# Fitting a minibinder to a Nif11 family protein

This site on a Nif11 family protein from Nonomuraea mixes oily and charged side chains across several helices. A binder faces the problem of covering the nonpolar surface without stranding polar groups away from water.

Target sequence: MASRDDAVDRVRTALSFIDQCLESPERQAELERLQTFEEVRRYAADEGFELEHTAFAEAMKIAVDQSLERSGIPEWIRHRVHAPVHD

Starting minibinder, 93 residues: SEEEEELEELAEEALKAFEKAVRIKNRRFRRAADIFMKELAEIMEQEEADEEEEEELDRELAMLFKMFLRIMRKIPREYEELIRIMEELEEEQ

A model of the two together, with the target as the first chain:
Amino acid sequence: MASRDDAVDRVRTALSFIDQCLESPERQAELERLQTFEEVRRYAADEGFELEHTAFAEAMKIAVDQSLERSGIPEWIRHRVHAPVHD
Amino acid sequence: SEEEEELEELAEEALKAFEKAVRIKNRRFRRAADIFMKELAEIMEQEEADEEEEEELDRELAMLFKMFLRIMRKIPREYEELIRIMEELEEEQ
């Protein structure tokens, strides 16, 4: 039976593939020419990643959520810029 | 000294310009991410698929991946590096 550990492993695999794609404009350009997930799966398999569509969708969701959390300005910068001026 | 005051003013002006630029980019990114998340959720909620629906899902997932790649480009790494540089400047003060 597929277990929770197997599902987590599949998501981790998809995240690893996504991380490599985001670091490489050349891979992004190659991937943007593909028209089906089956083509993406074959591309990833050639790179050593076995993708499953549910785990891949979940990985994209996680990556966007993490980017939303990181896109904020650090609090110390915001505090420095908006610190009140005395007198 | 006068030079230290001028540098502090320039640093504050740079921080304000940087904060404003990041805020504009974050707003655009959030709008695009919201659209992406809604479309992805619709695909993930499909419970039954015959062969025709699987082929359509296959193309839709690839289209969403292309949208994902474009969304993730909207947060340039230059902003992350600049934040790190500003953190080093704060430590040296």

The structures and the effect of every change come from a computer model's assessment of the interface, not from measurement. Each variant is compared with its parent, the best design so far.

## 1. I75Y

Binder Ile75, in a loop, rests against target Ser67. What does tyrosine do here?

Prediction: The change is predicted to be harmless, and the parent stays. Tyr75 has no steady target contact, so its ring probably adds little.

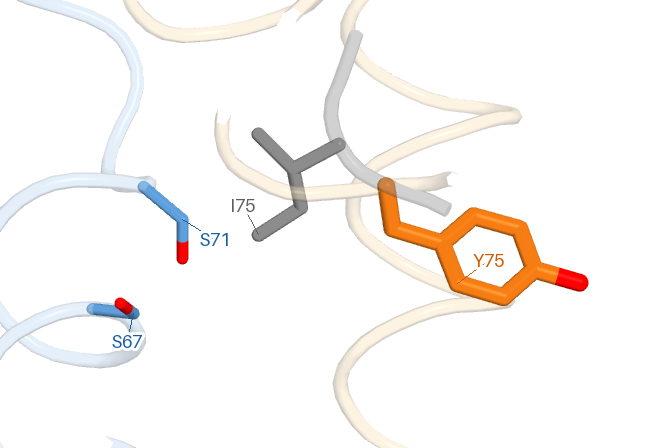
I75Y near target Ser67 and Ser71, with the old side chain gray, the new one orange and target residues blue. Throughout, dashed lines are the polar contacts of just the one model drawn; the discussion ignores those that don't recur across predictions.

## 2. E19H

Binder Glu19, in helix 1, touches target Ile73. How does histidine compare?

Prediction: Expected binding is about the same, so the parent stays. His19 also touches Ile73, suggesting that this contact needs no negative charge.

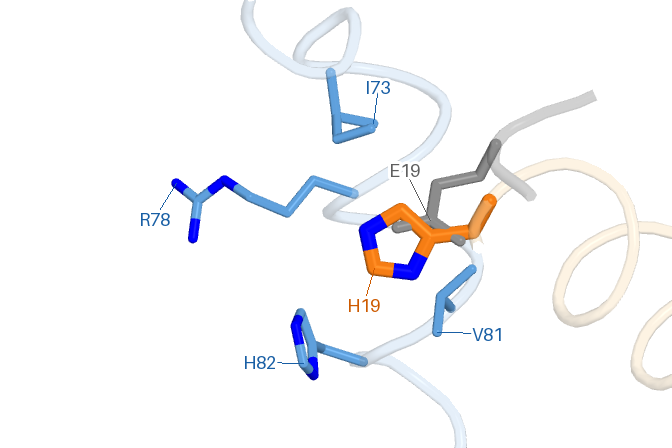
E19H with target Ile73, Arg78, Val81 and His82.

## 3. R73K

The binder's loop residue Arg73 touches and hydrogen-bonds to target Gln28 and forms a salt bridge with Glu32. What follows from lysine?

Prediction: The swap is predicted to be neutral and is not kept. Lys73 still touches Gln28 but loses both polar interactions, which may be worth little where water competes for them.

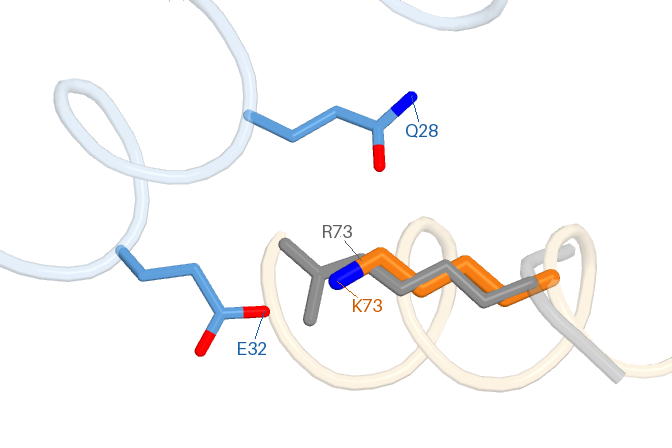
R73K beside target Gln28 and Glu32.

## 4. E90Q

Binder Glu90, in helix 3, lies against target Trp76 and pairs with Arg80. Does removing its charge matter?

Prediction: No real difference is expected, and the parent stands. Gln90 retains the Trp76 contact without the salt bridge, which therefore seems dispensable.

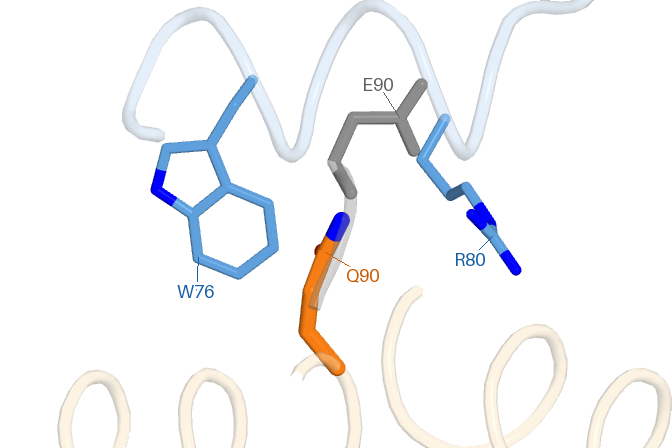
E90Q near target Trp76 and Arg80, with the parent overlaid on the new pose.

## 5. E8D and F68L

Binder Glu8, in helix 1, has no steady target contact, while Phe68, in helix 2, nestles among target Ile18, Leu22, Met60, Ala63 and Val64. What if both shrink?

Prediction: The pair is predicted to be harmless but is not adopted. Asp8 stays off the target, and Leu68 touches Met60 and Val64. Binder Leu40 and Leu61 now also reach Met60, perhaps compensating for the missing ring.

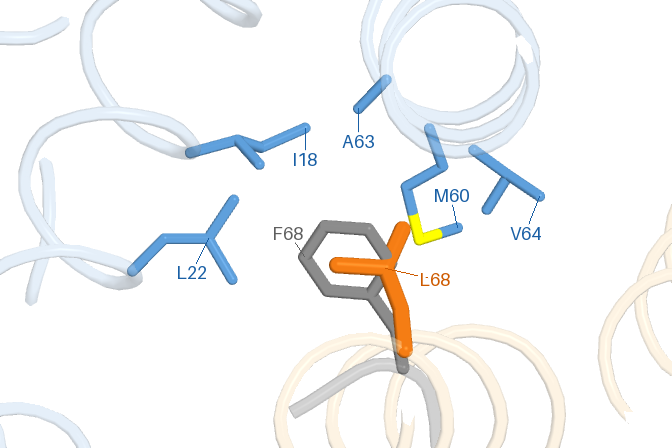
F68L among target Ile18, Leu22, Met60, Ala63 and Val64.

## 6. F29N

Binder Phe29, in helix 1, covers target Ser67 and Leu68. How does asparagine fare?

Prediction: This variant is expected to be a far weaker binder and is dropped. Asn29 only grazes Leu68, which also loses contact with binder Ala33. A small polar amide probably cannot replace the ring's nonpolar surface.

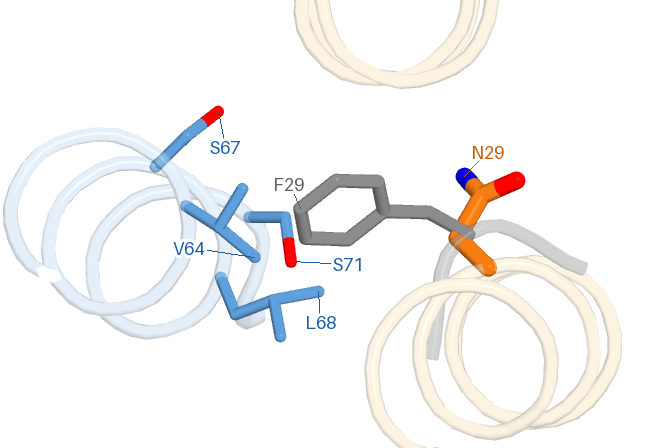
F29N with target Val64, Ser67, Leu68 and Ser71.

## 7. E19V and F65W

Binder Glu19 touches target Ile73, and Phe65, in helix 2, sits among target Leu31, Val40, Phe56 and Met60. What do valine and tryptophan bring?

Prediction: Together they are predicted to be very harmful, so the parent stays. Val19 touches Ile73 and Val81; Trp65 loses Val40 but adds target Phe17, Ile18 and Cys21. The larger ring may fit poorly despite its new contacts, though neither change is tested alone.

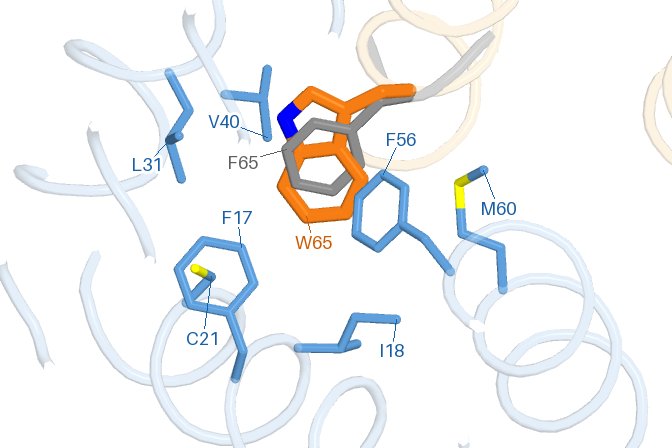
F65W among target Phe17, Ile18, Cys21, Leu31, Val40, Phe56 and Met60.

## 8. Y79I

Binder Tyr79, in helix 3, makes no steady target contact. What happens with isoleucine?

Prediction: The change is predicted to be helpful, and this variant becomes the parent. Ile79 meets target Ser71. Among other rearrangements, binder Arg23, Phe65 and Leu69 gain target Ile73, Phe17 and Leu22, respectively. The smaller side chain may let the helices settle more favorably.

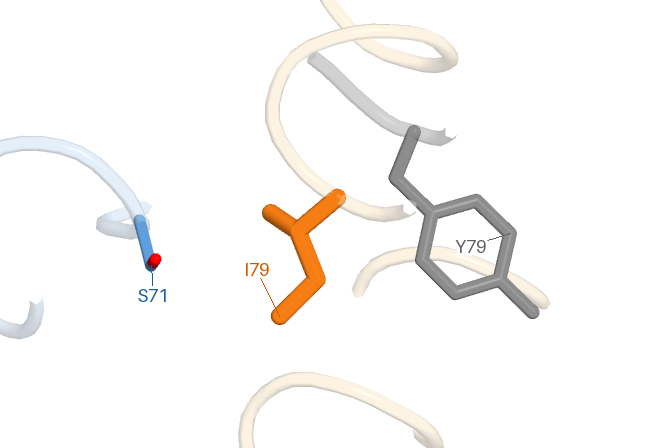
Y79I beside target Ser71.

## 9. F68Y

Binder Phe68 contacts target Ile18, Leu22, Met60, Ala63 and Val64. What does an added hydroxyl do?

Prediction: A weaker binder is expected, and the change is dropped. Tyr68 keeps those neighbors while the pose shifts. Its hydroxyl is probably costly to bury among oily side chains.

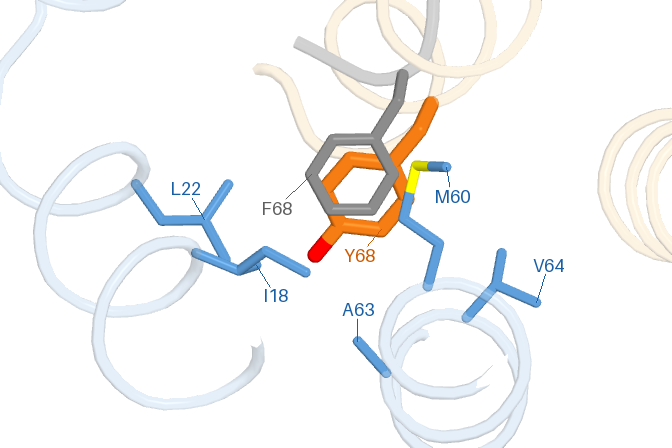
F68Y among target Ile18, Leu22, Met60, Ala63 and Val64.

## 10. F65H

Binder Phe65 now touches target Phe17, Leu31, Val40, Phe56 and Met60. How does a smaller, more polar ring compare?

Prediction: Histidine is predicted to be harmless, and the parent remains. In a shifted pose, His65 retains Leu31, Phe56 and Met60, which may be contact enough.

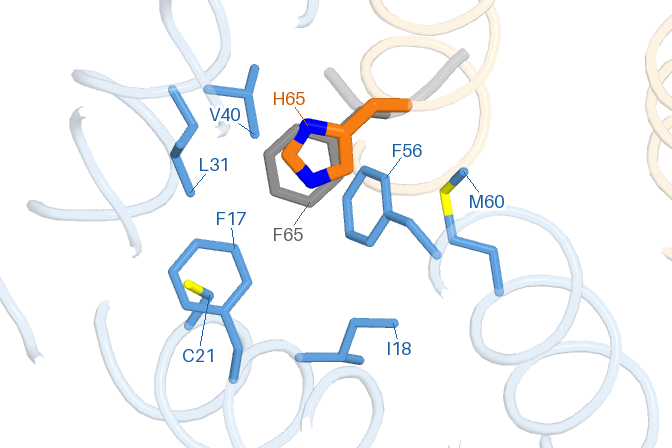
F65H with target Phe17, Leu31, Val40, Phe56 and Met60.

## 11. R30P

Binder Arg30, in helix 1, leans on target Leu68. What is the effect of proline?

Prediction: Much weaker binding is expected, so the parent stays. Pro30 still touches Leu68. The likelier problem is the backbone, since proline lacks the amide hydrogen that helical hydrogen bonding requires.

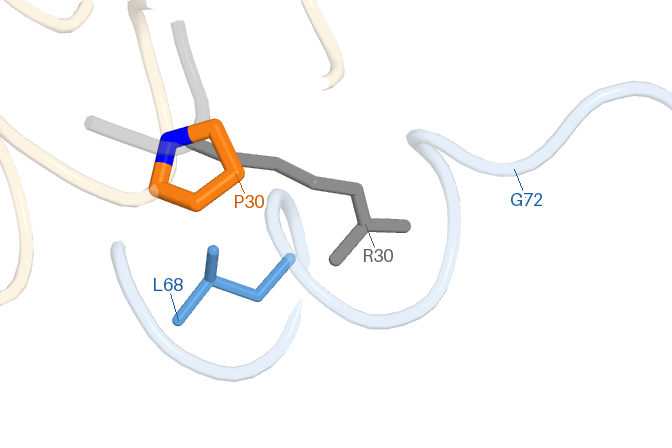
R30P near target Leu68 and Gly72.

## 12. R77E and M86V

In binder helix 3, Arg77 brushes target Leu22 and Glu23, and Met86 contacts target Ile77. How do glutamate and valine fare?

Prediction: The pair is predicted to be strongly harmful and is discarded. Glu77 has no steady target contact, and Val86 touches Trp76 instead of Ile77. Repulsion from target Glu23 or valine's shorter reach could contribute, but their effects cannot be separated.

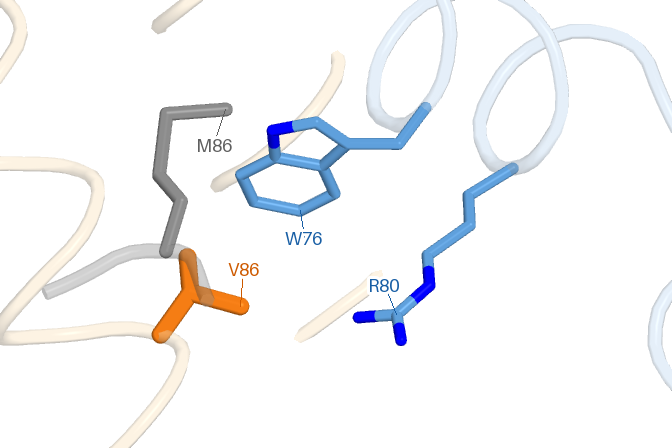
M86V near target Trp76 and Arg80, with the parent overlaid on the new pose.

## 13. F29R and E80R

Binder Phe29 covers target Ser67, Leu68 and Ser71, while binder Glu80, in helix 3, forms a salt bridge with target Arg70. What if both become arginine?

Prediction: This variant is expected to bind far more weakly and is dropped. Arg29 trades the ring's packing for a hydrogen bond to Ser67, and binder Arg80 has no steady target partner. Either loss may matter, though the first echoes F29N.

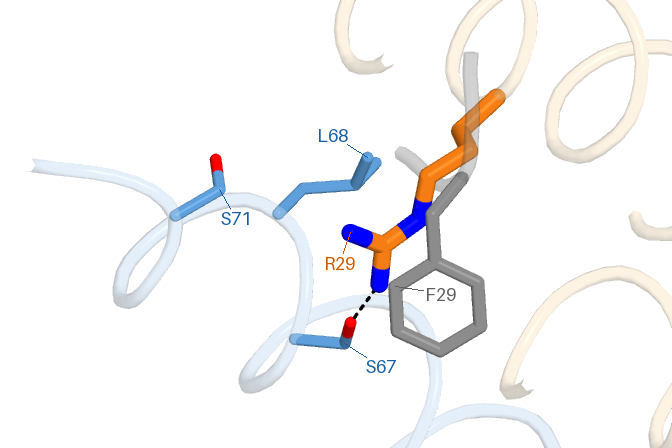
F29R near target Ser67, Leu68 and Ser71, with the parent overlaid on the new pose.

## 14. M86D

Binder Met86 rests on target Ile77. What does aspartate do in its place?

Prediction: It is predicted to be harmful, and the parent stands. Asp86 touches target Trp76 and forms a salt bridge with Arg80, but leaves Ile77. The new charge pair apparently cannot repay the contacts lost here and elsewhere.

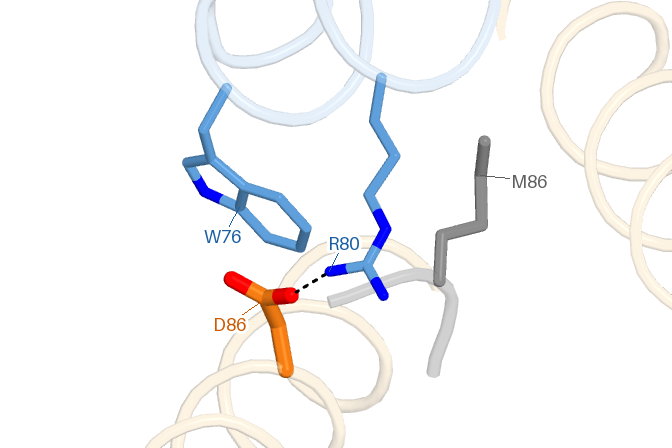
M86D near target Trp76 and Arg80, with the parent overlaid on the new pose.

## 15. N26E and I43A

In binder helix 1, Asn26 hydrogen-bonds to the backbone of target Ser71, and Ile43 has no steady target contact. What follows from glutamate and alanine?

Prediction: A stronger binder is expected, and both changes pass into the new parent. Glu26 hydrogen-bonds to target Ser67, while Ala43 stays off the target. The pose shifts, bringing binder Phe18 onto target Ile73 and binder Val22 and Arg23 onto target Leu68. This repacking may explain the gain, which belongs to the pair.

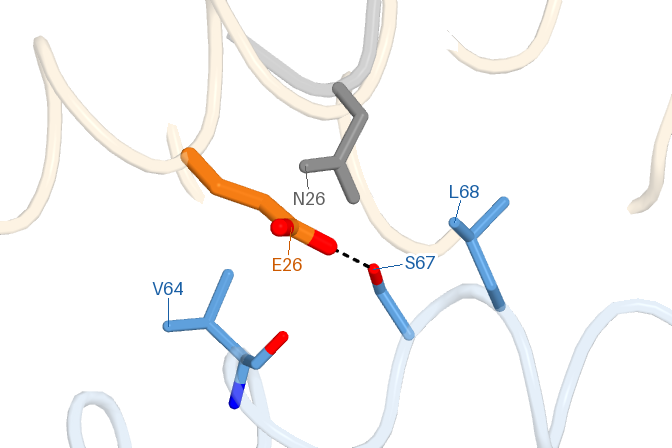
N26E near target Val64, Ser67 and Leu68, with the previous parent overlaid on the new pose.

## 16. L57S

Binder Leu57, in helix 2, makes no steady target contact. Does serine make a difference?

Prediction: The change is predicted to be very harmful and is rejected. Ser57 also stays off the target, yet the contacts just gained by binder Phe18, Val22 and Arg23 vanish. Leucine may support the binder's helix arrangement; its own target contacts offer no explanation.

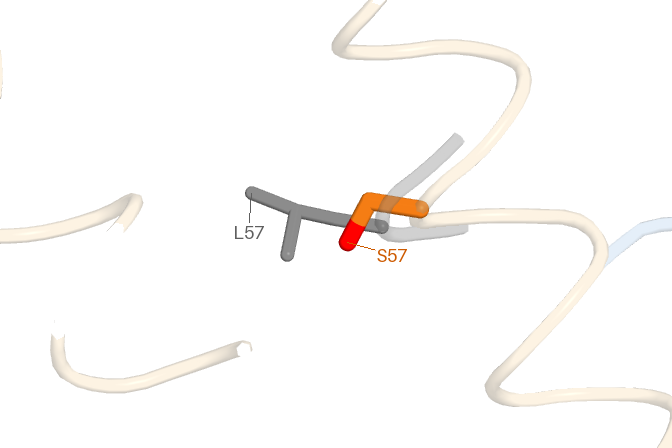
L57S, with no target residue close enough to draw.

## 17. F18Y

Binder Phe18, in helix 1, lies against target Ile73. What does a hydroxyl do on this ring?

Prediction: Expected binding is essentially unchanged, and the parent stays. Tyr18 keeps the Ile73 contact, presumably with room for its hydroxyl to reach water.

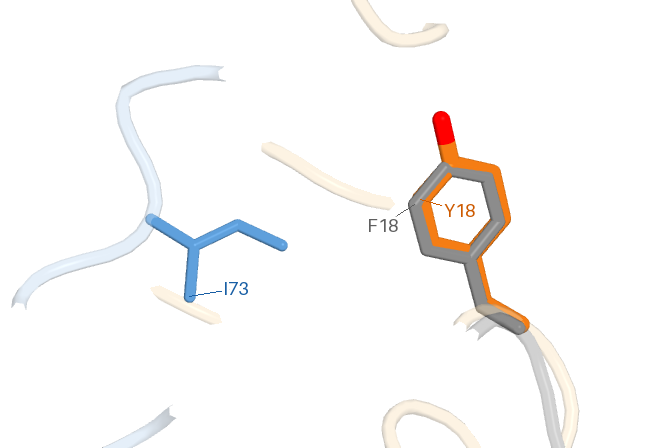
F18Y beside target Ile73.

## What this target wants from a binder

The best design is variant 15, which carries N26E, I43A and Y79I. It is expected to be a far stronger binder than the start, and its interface is modelled with confidence.

Final sequence: SEEEEELEELAEEALKAFEKAVRIKERRFRRAADIFMKELAEAMEQEEADEEEEEELDRELAMLFKMFLRIMRKIPREIEELIRIMEELEEEQ

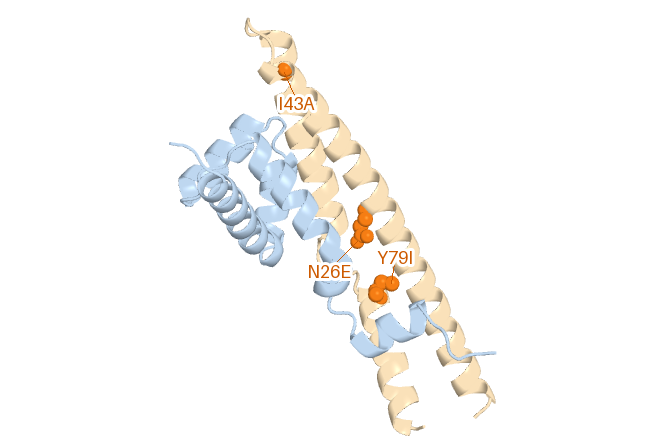
The final complex, with the target pale blue, the binder pale orange and side chains that differ from the start as orange spheres.

The predictions favor a nonpolar center, with binder Phe29, Phe65 and Phe68 gathered around target Met60. Position 29 appears to need a large hydrophobic side chain. Position 68 accepts leucine, at least alongside E8D, but disfavors tyrosine. Position 65 accepts histidine, while tryptophan is suspect from a paired change. Methionine at 86, reaching target Ile77, fares better than either shorter replacement, although valine appears only in a pair.

Around this center, the predictions favor binder Ile79 and the combination of Glu26 and Ala43. They tolerate Tyr18, His19, Lys73, Tyr75 and Gln90, and the salt bridges from binder positions 73 and 90 seem optional. They argue against trading nonpolar packing at 29 or 86 for polar bonds, placing proline at 30, or replacing Leu57 with serine, even though that residue lies off the interface.